# Shaping a nanobody against dynein light chain roadblock-type 2

The target is dynein light chain roadblock-type 2 from Caligus, a small subunit of the dynein motor complex.

Target sequence: MMLVEEMEEKFNRIVSHTRNEDVLGGLIIDEEGSVIKSSLDNKLTETYADFLAELVGSARKLFKNIEDDVTFLRYSTKKFNVMIALDKNFLFIVLTSSYIVASN

Starting nanobody (VHH): EVQLVESGGGLVQPGGSLRLSCAASGFDFNFYNMSWVRQAPGKGLEWVSYINAFTGTTNYADSVKGRFTISRDNSKNTLYLQMNSLRAEDTASYYCARIDVFSGGPDVWGQGTLVTVSS

In silico complex, binder last:
């Protein structure tokens, strides 16, 4: 039972840990993919929320049988870093750029 | 649905000041990086300023550094541009722009507000 303001404070604490990364945006979603806040347009929000909830759900299955759980997940692409913190029933997703981006 | 509405433009003398506002609706304003861009009559678009919603970092075009200040008030869903020491070359339509996460460029902008700097 977390208020939106509390969710935003949690998001901001995760941002403070990004160190030397340019913050592009993020999402706050529940573990089923329902959207609370988003930096993406509506169409992309739904797609990314569904995929990220599924990704996290798959990662959590690995540890469920030993009564453990995933608390944090980080991965990178060529252009982006994605950090996902899990707290209660919510996913706090921060998107940053890789600072090694070639200029034209 | 998604809207940005600029206001505060007008006629001002050289050396004067204006404050532009941009009211946002239909999206989570506090989760979007924002910019101001401008277009002088008969010219192309020129980027003016940027503000990061998460870090508070601001950047300015060289032509406006020291004279213009970008700011935002997330509680009011409003972006601002304080323009001081205005010059004739600042005459333009000013647009508030929402920045797309993946492209890094504008994906939504408003109708603009006209600033005329003239004696």
């Amino acid at each position: 039972m977390m208020l939106v303001e509390e969710m935003e404070e949690k998001f901001n604490r995760i941002v403070s840990h990004t160190r030397n990364e340019d913050v592009l945006g993020g999402l706050i979603i529940d573990e089923e993919g329902s959207v609370i806040k988003s930096s993406l347009d509506n169409k992309l929000t739904e797609t990314y929320a569904d995929f990220l909830a599924e990704l996290v759900g798959s990662a959590r299955k690995l540890f469920k049988n030993i009564e453990d759980d995933v608390t944090f997940l980080r991965y990178s692409t060529k252009k982006f870093n994605v950090m996902i913190a899990l707290d209660k029933n919510f996913l706090f997703i921060v998107l940053t750029s890789s600072y090694i981006v070639a200029s034209n | 649905e998604v809207q940005l509405v600029e206001s505060g433009g007008g006629l001002v003398q050289p050396g004067g000041s204006l404050r532009l506002s941009c009211a946002a609706s239909g999206f989570d304003f506090n989760f979007y990086n924002m910019s101001w861009v401008r277009q002088a009559p008969g010219k192309g678009l020129e980027w003016v300023s940027y503000i990061n919603a998460f870090t508070g970092t601001t950047n300015y075009a060289d032509s406006v550094k020291g004279r213009f200040t970008i700011s935002r008030d997330n509680s009011k869903n409003t972006l601002y541009l304080q323009m001081n020491s205005l010059r004739a070359e600042d005459t333009a339509s000013y647009y508030c722009a929402r920045i797309d996460v993946f492209s890094g460029g504008p994906d939504v902008w408003g109708q603009g507000t006209l600033v005329t700097v003239s004696s």

The target site includes strand residues Leu24 to Ile28, Lys37, Ser38 and Phe80, helix residues Glu8, Phe11 and Tyr48, and loop residues Asp22, Val23 and Ser39 to Asp41.

All structures and effects on binding described here are computed predictions, not laboratory measurements. Numbering is sequential along each chain and follows no antibody scheme. Each trial mutates the binder and is compared with the parent sequence, the best design so far.

## Trial 1

What does p.Asn33Trp do in CDR1?

Predicted affinity falls sharply. Binder Asn33 hydrogen-bonds to the backbone of target Val23, whereas the variant has no reliable placement. The bulky indole probably cannot fit where the small amide sits.

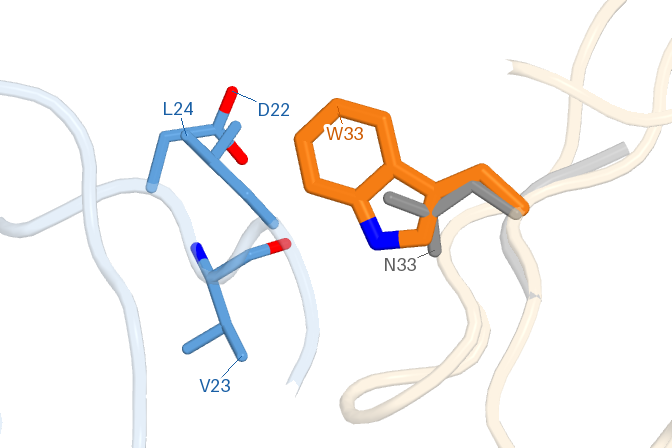
Mutation p.Asn33Trp overlaid on the parent pose, old side chain gray and new orange, with target Asp22, Val23 and Leu24 in blue. In every panel, a dashed line is a polar contact in that particular model; the text follows the consensus of the predictions, so the two can differ.

## Trial 2

How do p.Tyr32Ile in CDR1 and p.Phe54Tyr in CDR2 fare together?

The variant is predicted to bind worse. Ile32 still touches target Ser39 but loses tyrosine's hydrogen bonds to the Ser39 and Leu40 backbone. Tyr54 keeps the ring's packing and adds a hydrogen bond to target Ser39, while binder Thr55 leaves target Val23. Either mutation could be responsible.

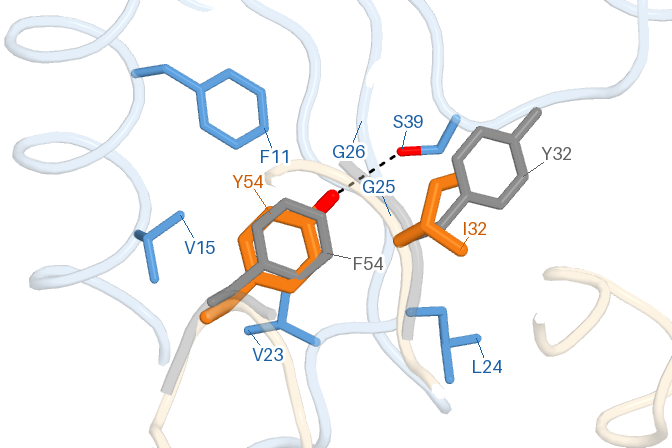
Mutations p.Tyr32Ile and p.Phe54Tyr with target Phe11, Val23 and Ser39.

## Trial 3

What follows from p.Phe31Glu and p.Tyr32Pro in CDR1?

The modelled interaction gets much weaker, and no convincing complex forms. Binder Phe31 had rested against target Phe11, Gly26 and Ile28. Burying a carboxylate there is probably costly, and proline may distort the loop besides removing Tyr32's hydrogen bonds.

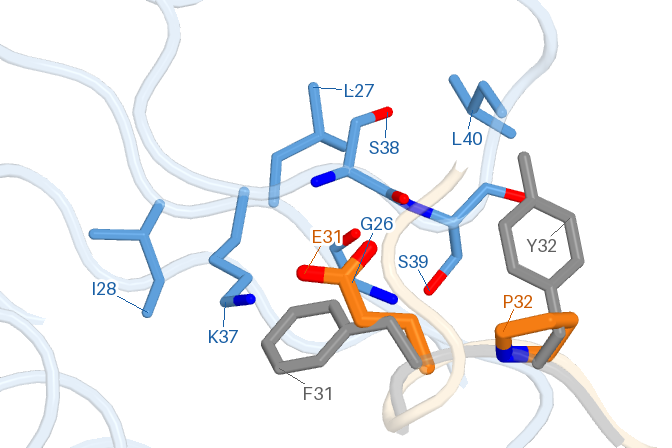
Mutations p.Phe31Glu and p.Tyr32Pro overlaid on the parent pose, near target Ile28, Ser39 and Leu40.

## Trial 4

What is the effect of p.Phe31Trp in CDR1?

Predicted affinity rises, and this becomes the parent sequence. Trp31 keeps the backbone hydrogen bond to target Ser39 and most of the packing, trading contact with Ser39 for Leu27. The larger ring may fill this hydrophobic patch better, outweighing the hydrogen bonds lost from binder Asp28 to target Ser38 and binder Asn30 to target Glu8.

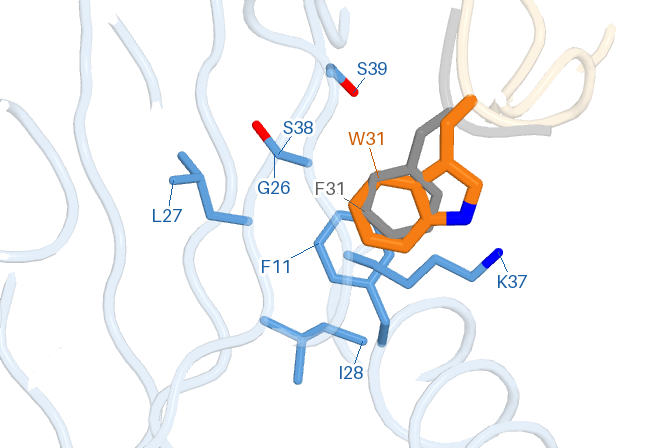
Mutation p.Phe31Trp with target Phe11, Gly26, Leu27 and Ile28.

## Trial 5

How does CDR2 respond to p.Phe54Gln?

Predicted affinity is far lower. Binder Phe54 covers target Phe11, Val23 and Gly25, and with glutamine the nanobody finds no dependable pose. A flexible polar amide seems a poor match for this nonpolar surface.

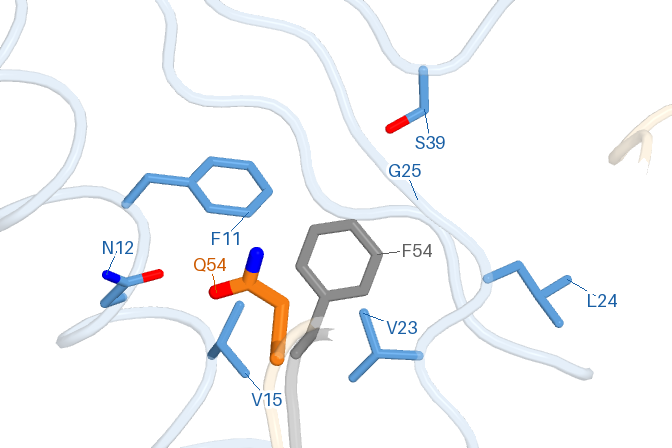
Mutation p.Phe54Gln overlaid on the parent pose, near target Phe11, Val23 and Gly25.

## Trial 6

What happens with p.Asp28Leu in CDR1 and p.Asn52Gly in CDR2?

The pair is far inferior by the score, with no trustworthy placement. The new residues cannot supply Asp28's salt bridge to target Lys37 or Asn52's hydrogen bonds to target Asp22 and the Val23 backbone. Either loss may matter.

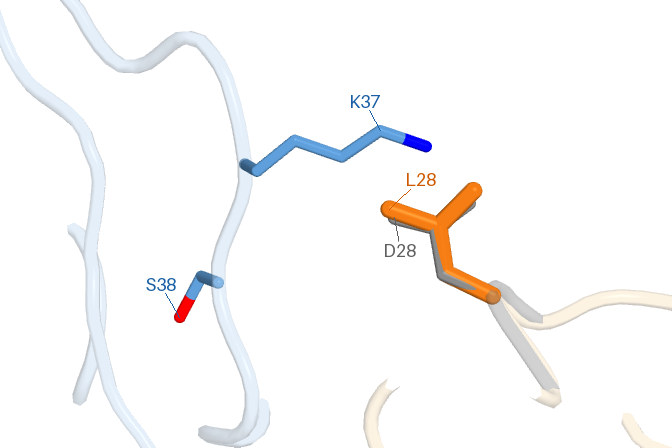
Mutation p.Asp28Leu overlaid on the parent pose, near target Lys37 and Ser38.

## Trial 7

What does p.Asn30Asp do in CDR1?

Predicted affinity is essentially unchanged, so the parent sequence stays. Asn30 only grazes target Glu8. Asp30 forms a salt bridge with target Lys37 but sits near Glu8's like charge, and binder Asp28 swaps its own bridge to that lysine for packing. Gains and losses plausibly cancel.

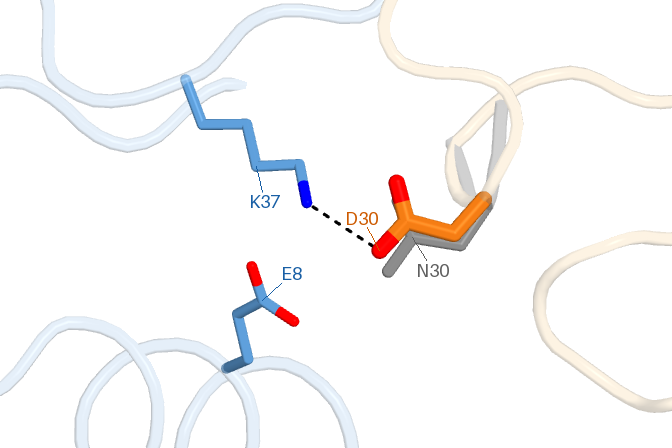
Mutation p.Asn30Asp with target Glu8 and Lys37.

## Trial 8

How do p.Asn30Leu in CDR1 and p.Phe54Leu in CDR2 perform?

The variant is predicted to bind much worse, and its pose is uncertain. Binder Asn30 hardly engages the target, so losing Phe54's flat ring against target Phe11 and Gly25 is the likelier cause, though the mutations are not separated.

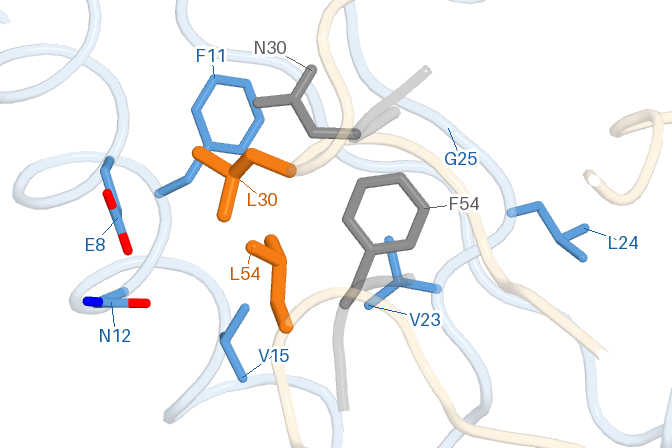
Mutations p.Asn30Leu and p.Phe54Leu with target Glu8, Phe11 and Val23.

## Trial 9

What comes of p.Val101Asn and p.Phe102Trp in CDR3?

Predicted affinity falls steeply, leaving no credible complex. In the parent sequence, Val101 contacts target Leu24, Ser39 and Leu40, while Phe102 nestles among target Leu40, Leu44, Tyr48 and Phe80. Asparagine may be too polar for this surface, tryptophan too large, or both.

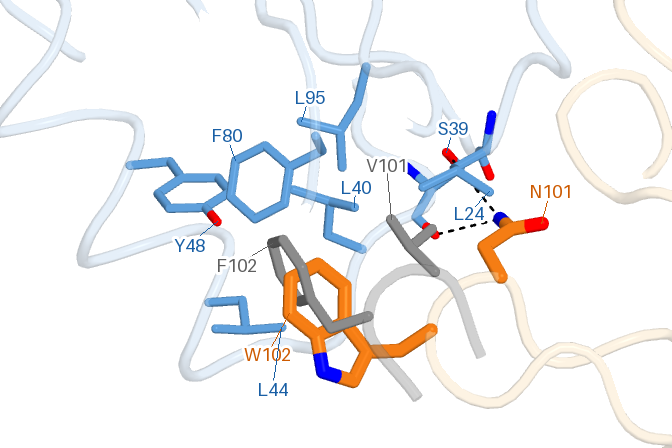
Mutations p.Val101Asn and p.Phe102Trp with target Leu24, Leu40, Tyr48 and Phe80.

## Trial 10

How does CDR1 take p.Tyr32Phe with p.Asn33Phe?

The modelled interaction gets weaker. Hydrogen bonds to the target backbone at Ser39 and Val23 give way to added packing against Leu40 and Leu24. Binder Asn52 also loses target Asp22, and binder Asp100 approaches the like-charged target Asp41. Extra nonpolar contact apparently fails to repay these costs.

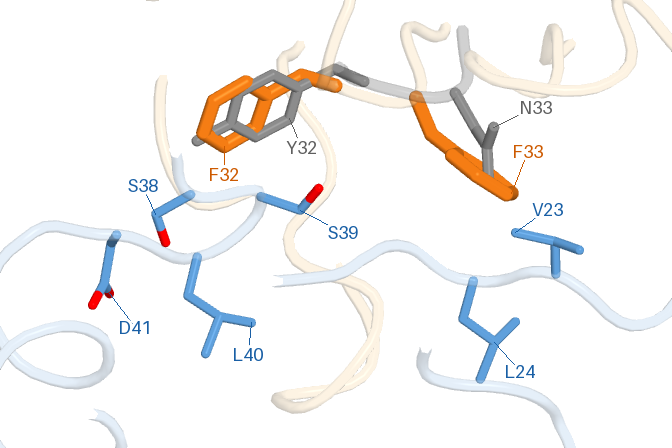
Mutations p.Tyr32Phe and p.Asn33Phe with target Val23, Leu24, Ser39 and Leu40.

## Trial 11

What results from p.Asn30Asp and p.Trp31Phe in CDR1?

Predicted affinity is lower. Asp30 again takes over the salt bridge to target Lys37, and Phe31 touches everything tryptophan did. Since p.Asn30Asp alone is neutral, the smaller ring is the probable cause, although the contacts do not show why.

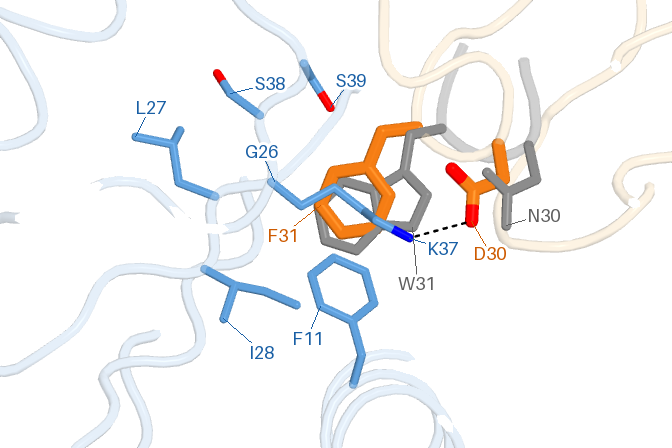
Mutations p.Asn30Asp and p.Trp31Phe with target Phe11, Ile28 and Lys37.

## Trial 12

What do p.Asn52Leu and p.Phe54Met do in CDR2?

This design is markedly inferior by the score. Leu52 merely brushes target Val23, giving up hydrogen bonds to it and to Asp22. Met54 retains target Phe11 and Val23 but misses Gly25, and binder Tyr32 loses its hydrogen bond to target Ser39. Both polar anchoring and shape may suffer.

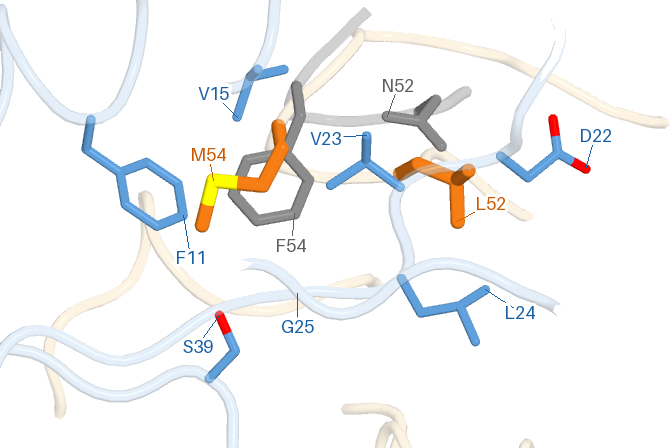
Mutations p.Asn52Leu and p.Phe54Met with target Phe11, Asp22, Val23 and Gly25.

## Trial 13

How does p.Asn33Asp in CDR1 fare?

It is predicted to bind far worse, without a settled pose. Aspartate matches asparagine in size but cannot donate a hydrogen bond to the backbone of target Val23. That loss, perhaps with repulsion from target Asp22, could explain the result.

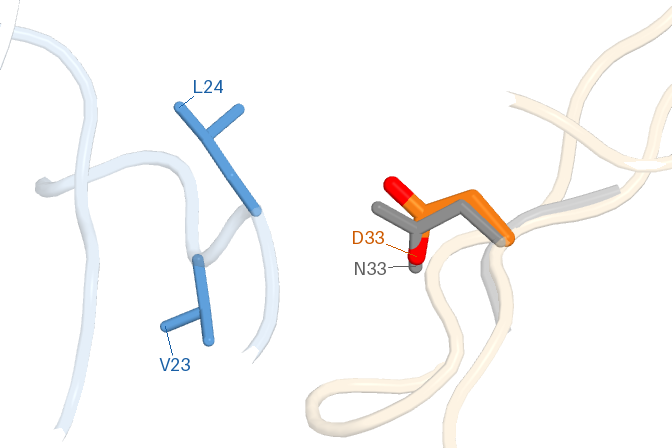
Mutation p.Asn33Asp overlaid on the parent pose, near target Val23 and Leu24.

## Trial 14

What follows from p.Tyr32Asn in CDR1 and p.Gly104Arg in CDR3?

Predicted affinity is higher, and both mutations are carried forward. Asn32 gives up the hydrogen bond and nearly all contact with target Ser39, but Arg104 lies against target Leu24, where glycine had no steady contact.

Elsewhere, binder Arg98 gains a salt bridge to target Asp41. At target Lys37, binder Asn30 gains a hydrogen bond as Asp28 trades its salt bridge for packing. The new CDR3 contacts may drive the gain, but neither mutation is tested alone.

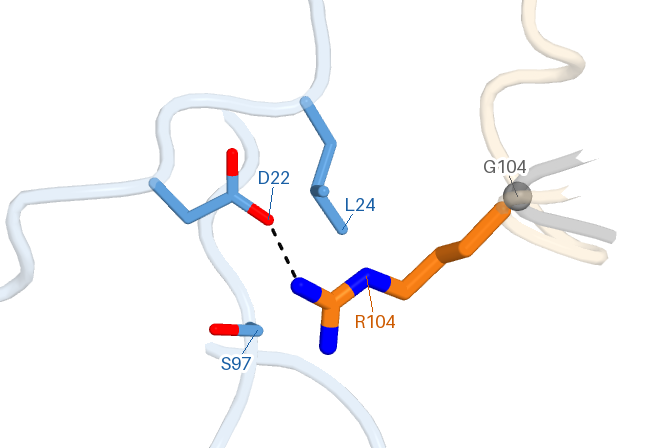
Mutation p.Gly104Arg with target Asp22, Leu24 and Ser97.

## Trial 15

What is the effect of p.Phe102Tyr in CDR3?

Predicted affinity falls. The ring keeps target Leu44 and Phe80 but loses Leu40 and Tyr48. Binder Arg98's salt bridge also goes, although Arg104 gains a hydrogen bond to the backbone of target Lys79. The hydroxyl probably suits this hydrophobic pocket poorly and shifts the loop.

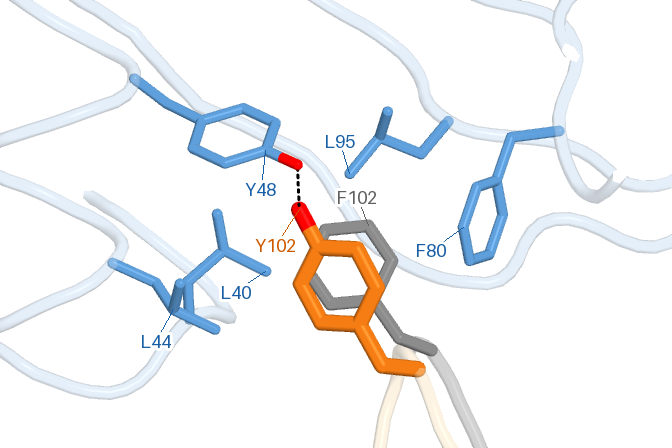
Mutation p.Phe102Tyr with target Leu40, Leu44, Tyr48 and Phe80.

## Trial 16

How do p.Asp28Thr and p.Asn30Asp in CDR1 perform together?

The modelled interaction gets stronger, and both join the parent sequence. Thr28 keeps the packing against target Lys37 and adds a hydrogen bond to the Ser38 backbone. Asp30 replaces a hydrogen bond to target Lys37 with a salt bridge, despite nearby Glu8. Because p.Asn30Asp was neutral beside Asp28, a single acid may serve this lysine best, though the background has also changed.

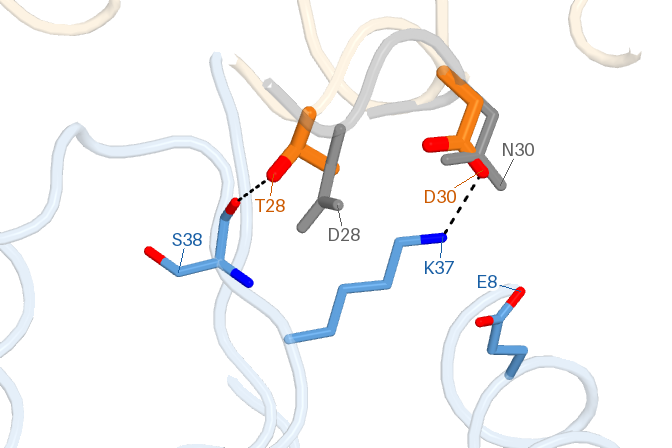
Mutations p.Asp28Thr and p.Asn30Asp with target Glu8, Lys37 and Ser38.

## Trial 17

What happens with p.Thr28Asp and p.Trp31Phe in CDR1?

The variant is inferior by the score. Asp28 preserves threonine's contacts, while Phe31 loses target Leu27 and CDR3 gains some packing. This fits the earlier preference for tryptophan, though a second acid near binder Asp30 may contribute.

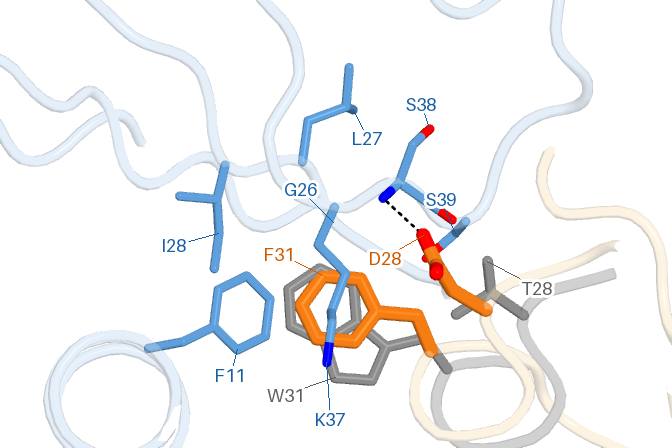
Mutations p.Thr28Asp and p.Trp31Phe with target Leu27, Lys37 and Ser38.

## Trial 18

What comes of p.Trp31Tyr in CDR1 and p.Phe54Leu in CDR2?

Predicted affinity is much lower, and the nanobody cannot be placed reliably. Both original rings press against target Phe11 and the strand around Gly25 and Gly26. Shrinking them together, while adding a hydroxyl, probably leaves that surface poorly covered.

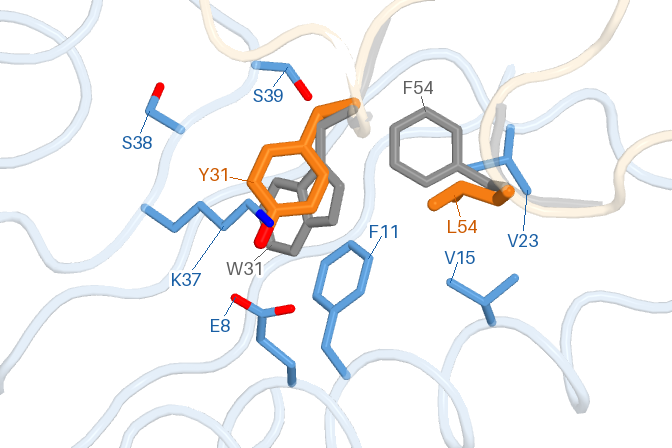
Mutations p.Trp31Tyr and p.Phe54Leu overlaid on the parent pose, near target Phe11, Val23 and Ser39.

## The resulting design

The best design comes from trial 16 and carries p.Asp28Thr, p.Asn30Asp, p.Phe31Trp, p.Tyr32Asn and p.Gly104Arg. It is predicted to bind far better than the start, with a confidently modelled interface.

Final sequence: EVQLVESGGGLVQPGGSLRLSCAASGFTFDWNNMSWVRQAPGKGLEWVSYINAFTGTTNYADSVKGRFTISRDNSKNTLYLQMNSLRAEDTASYYCARIDVFSRGPDVWGQGTLVTVSS

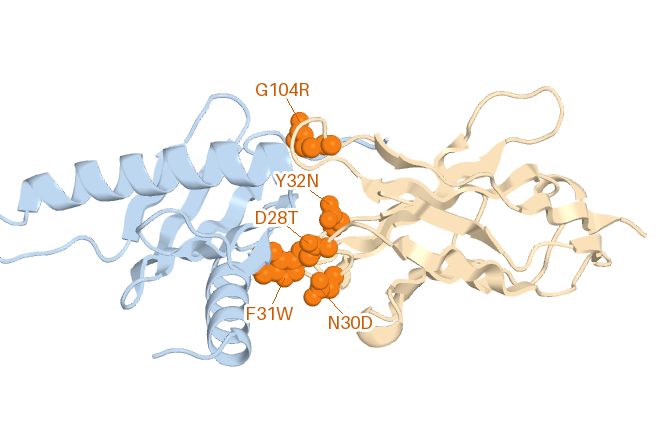
The final complex, target pale blue and binder pale orange, with side chains that differ from the start as orange spheres.

## What this target wants

The predictions favor aromatic anchors on the binder: Trp31 against target Phe11 and Gly26 to Ile28, Phe54 against target Phe11 and Val23 to Gly25, and Phe102 among target Leu40, Tyr48 and Phe80. Binder Val101 adds compact nonpolar packing.

They also favor small amides at binder positions 33 and 52, which hydrogen-bond to the backbone of target Val23. Around this core, the best model pairs binder Thr28 and Asp30 with target Ser38 and Lys37, binder Arg98 with target Asp41, and binder Arg104 with target Leu24, Ser97 and Tyr99. Binder Tyr32 appears dispensable, at least alongside Arg104.

The predictions disfavor bulk or negative charge at binder position 33, glutamine at 54 and an added hydroxyl at 102. Evidence from paired mutations also argues against a smaller or charged residue at 31, aliphatic side chains at 54 and replacing Asn52.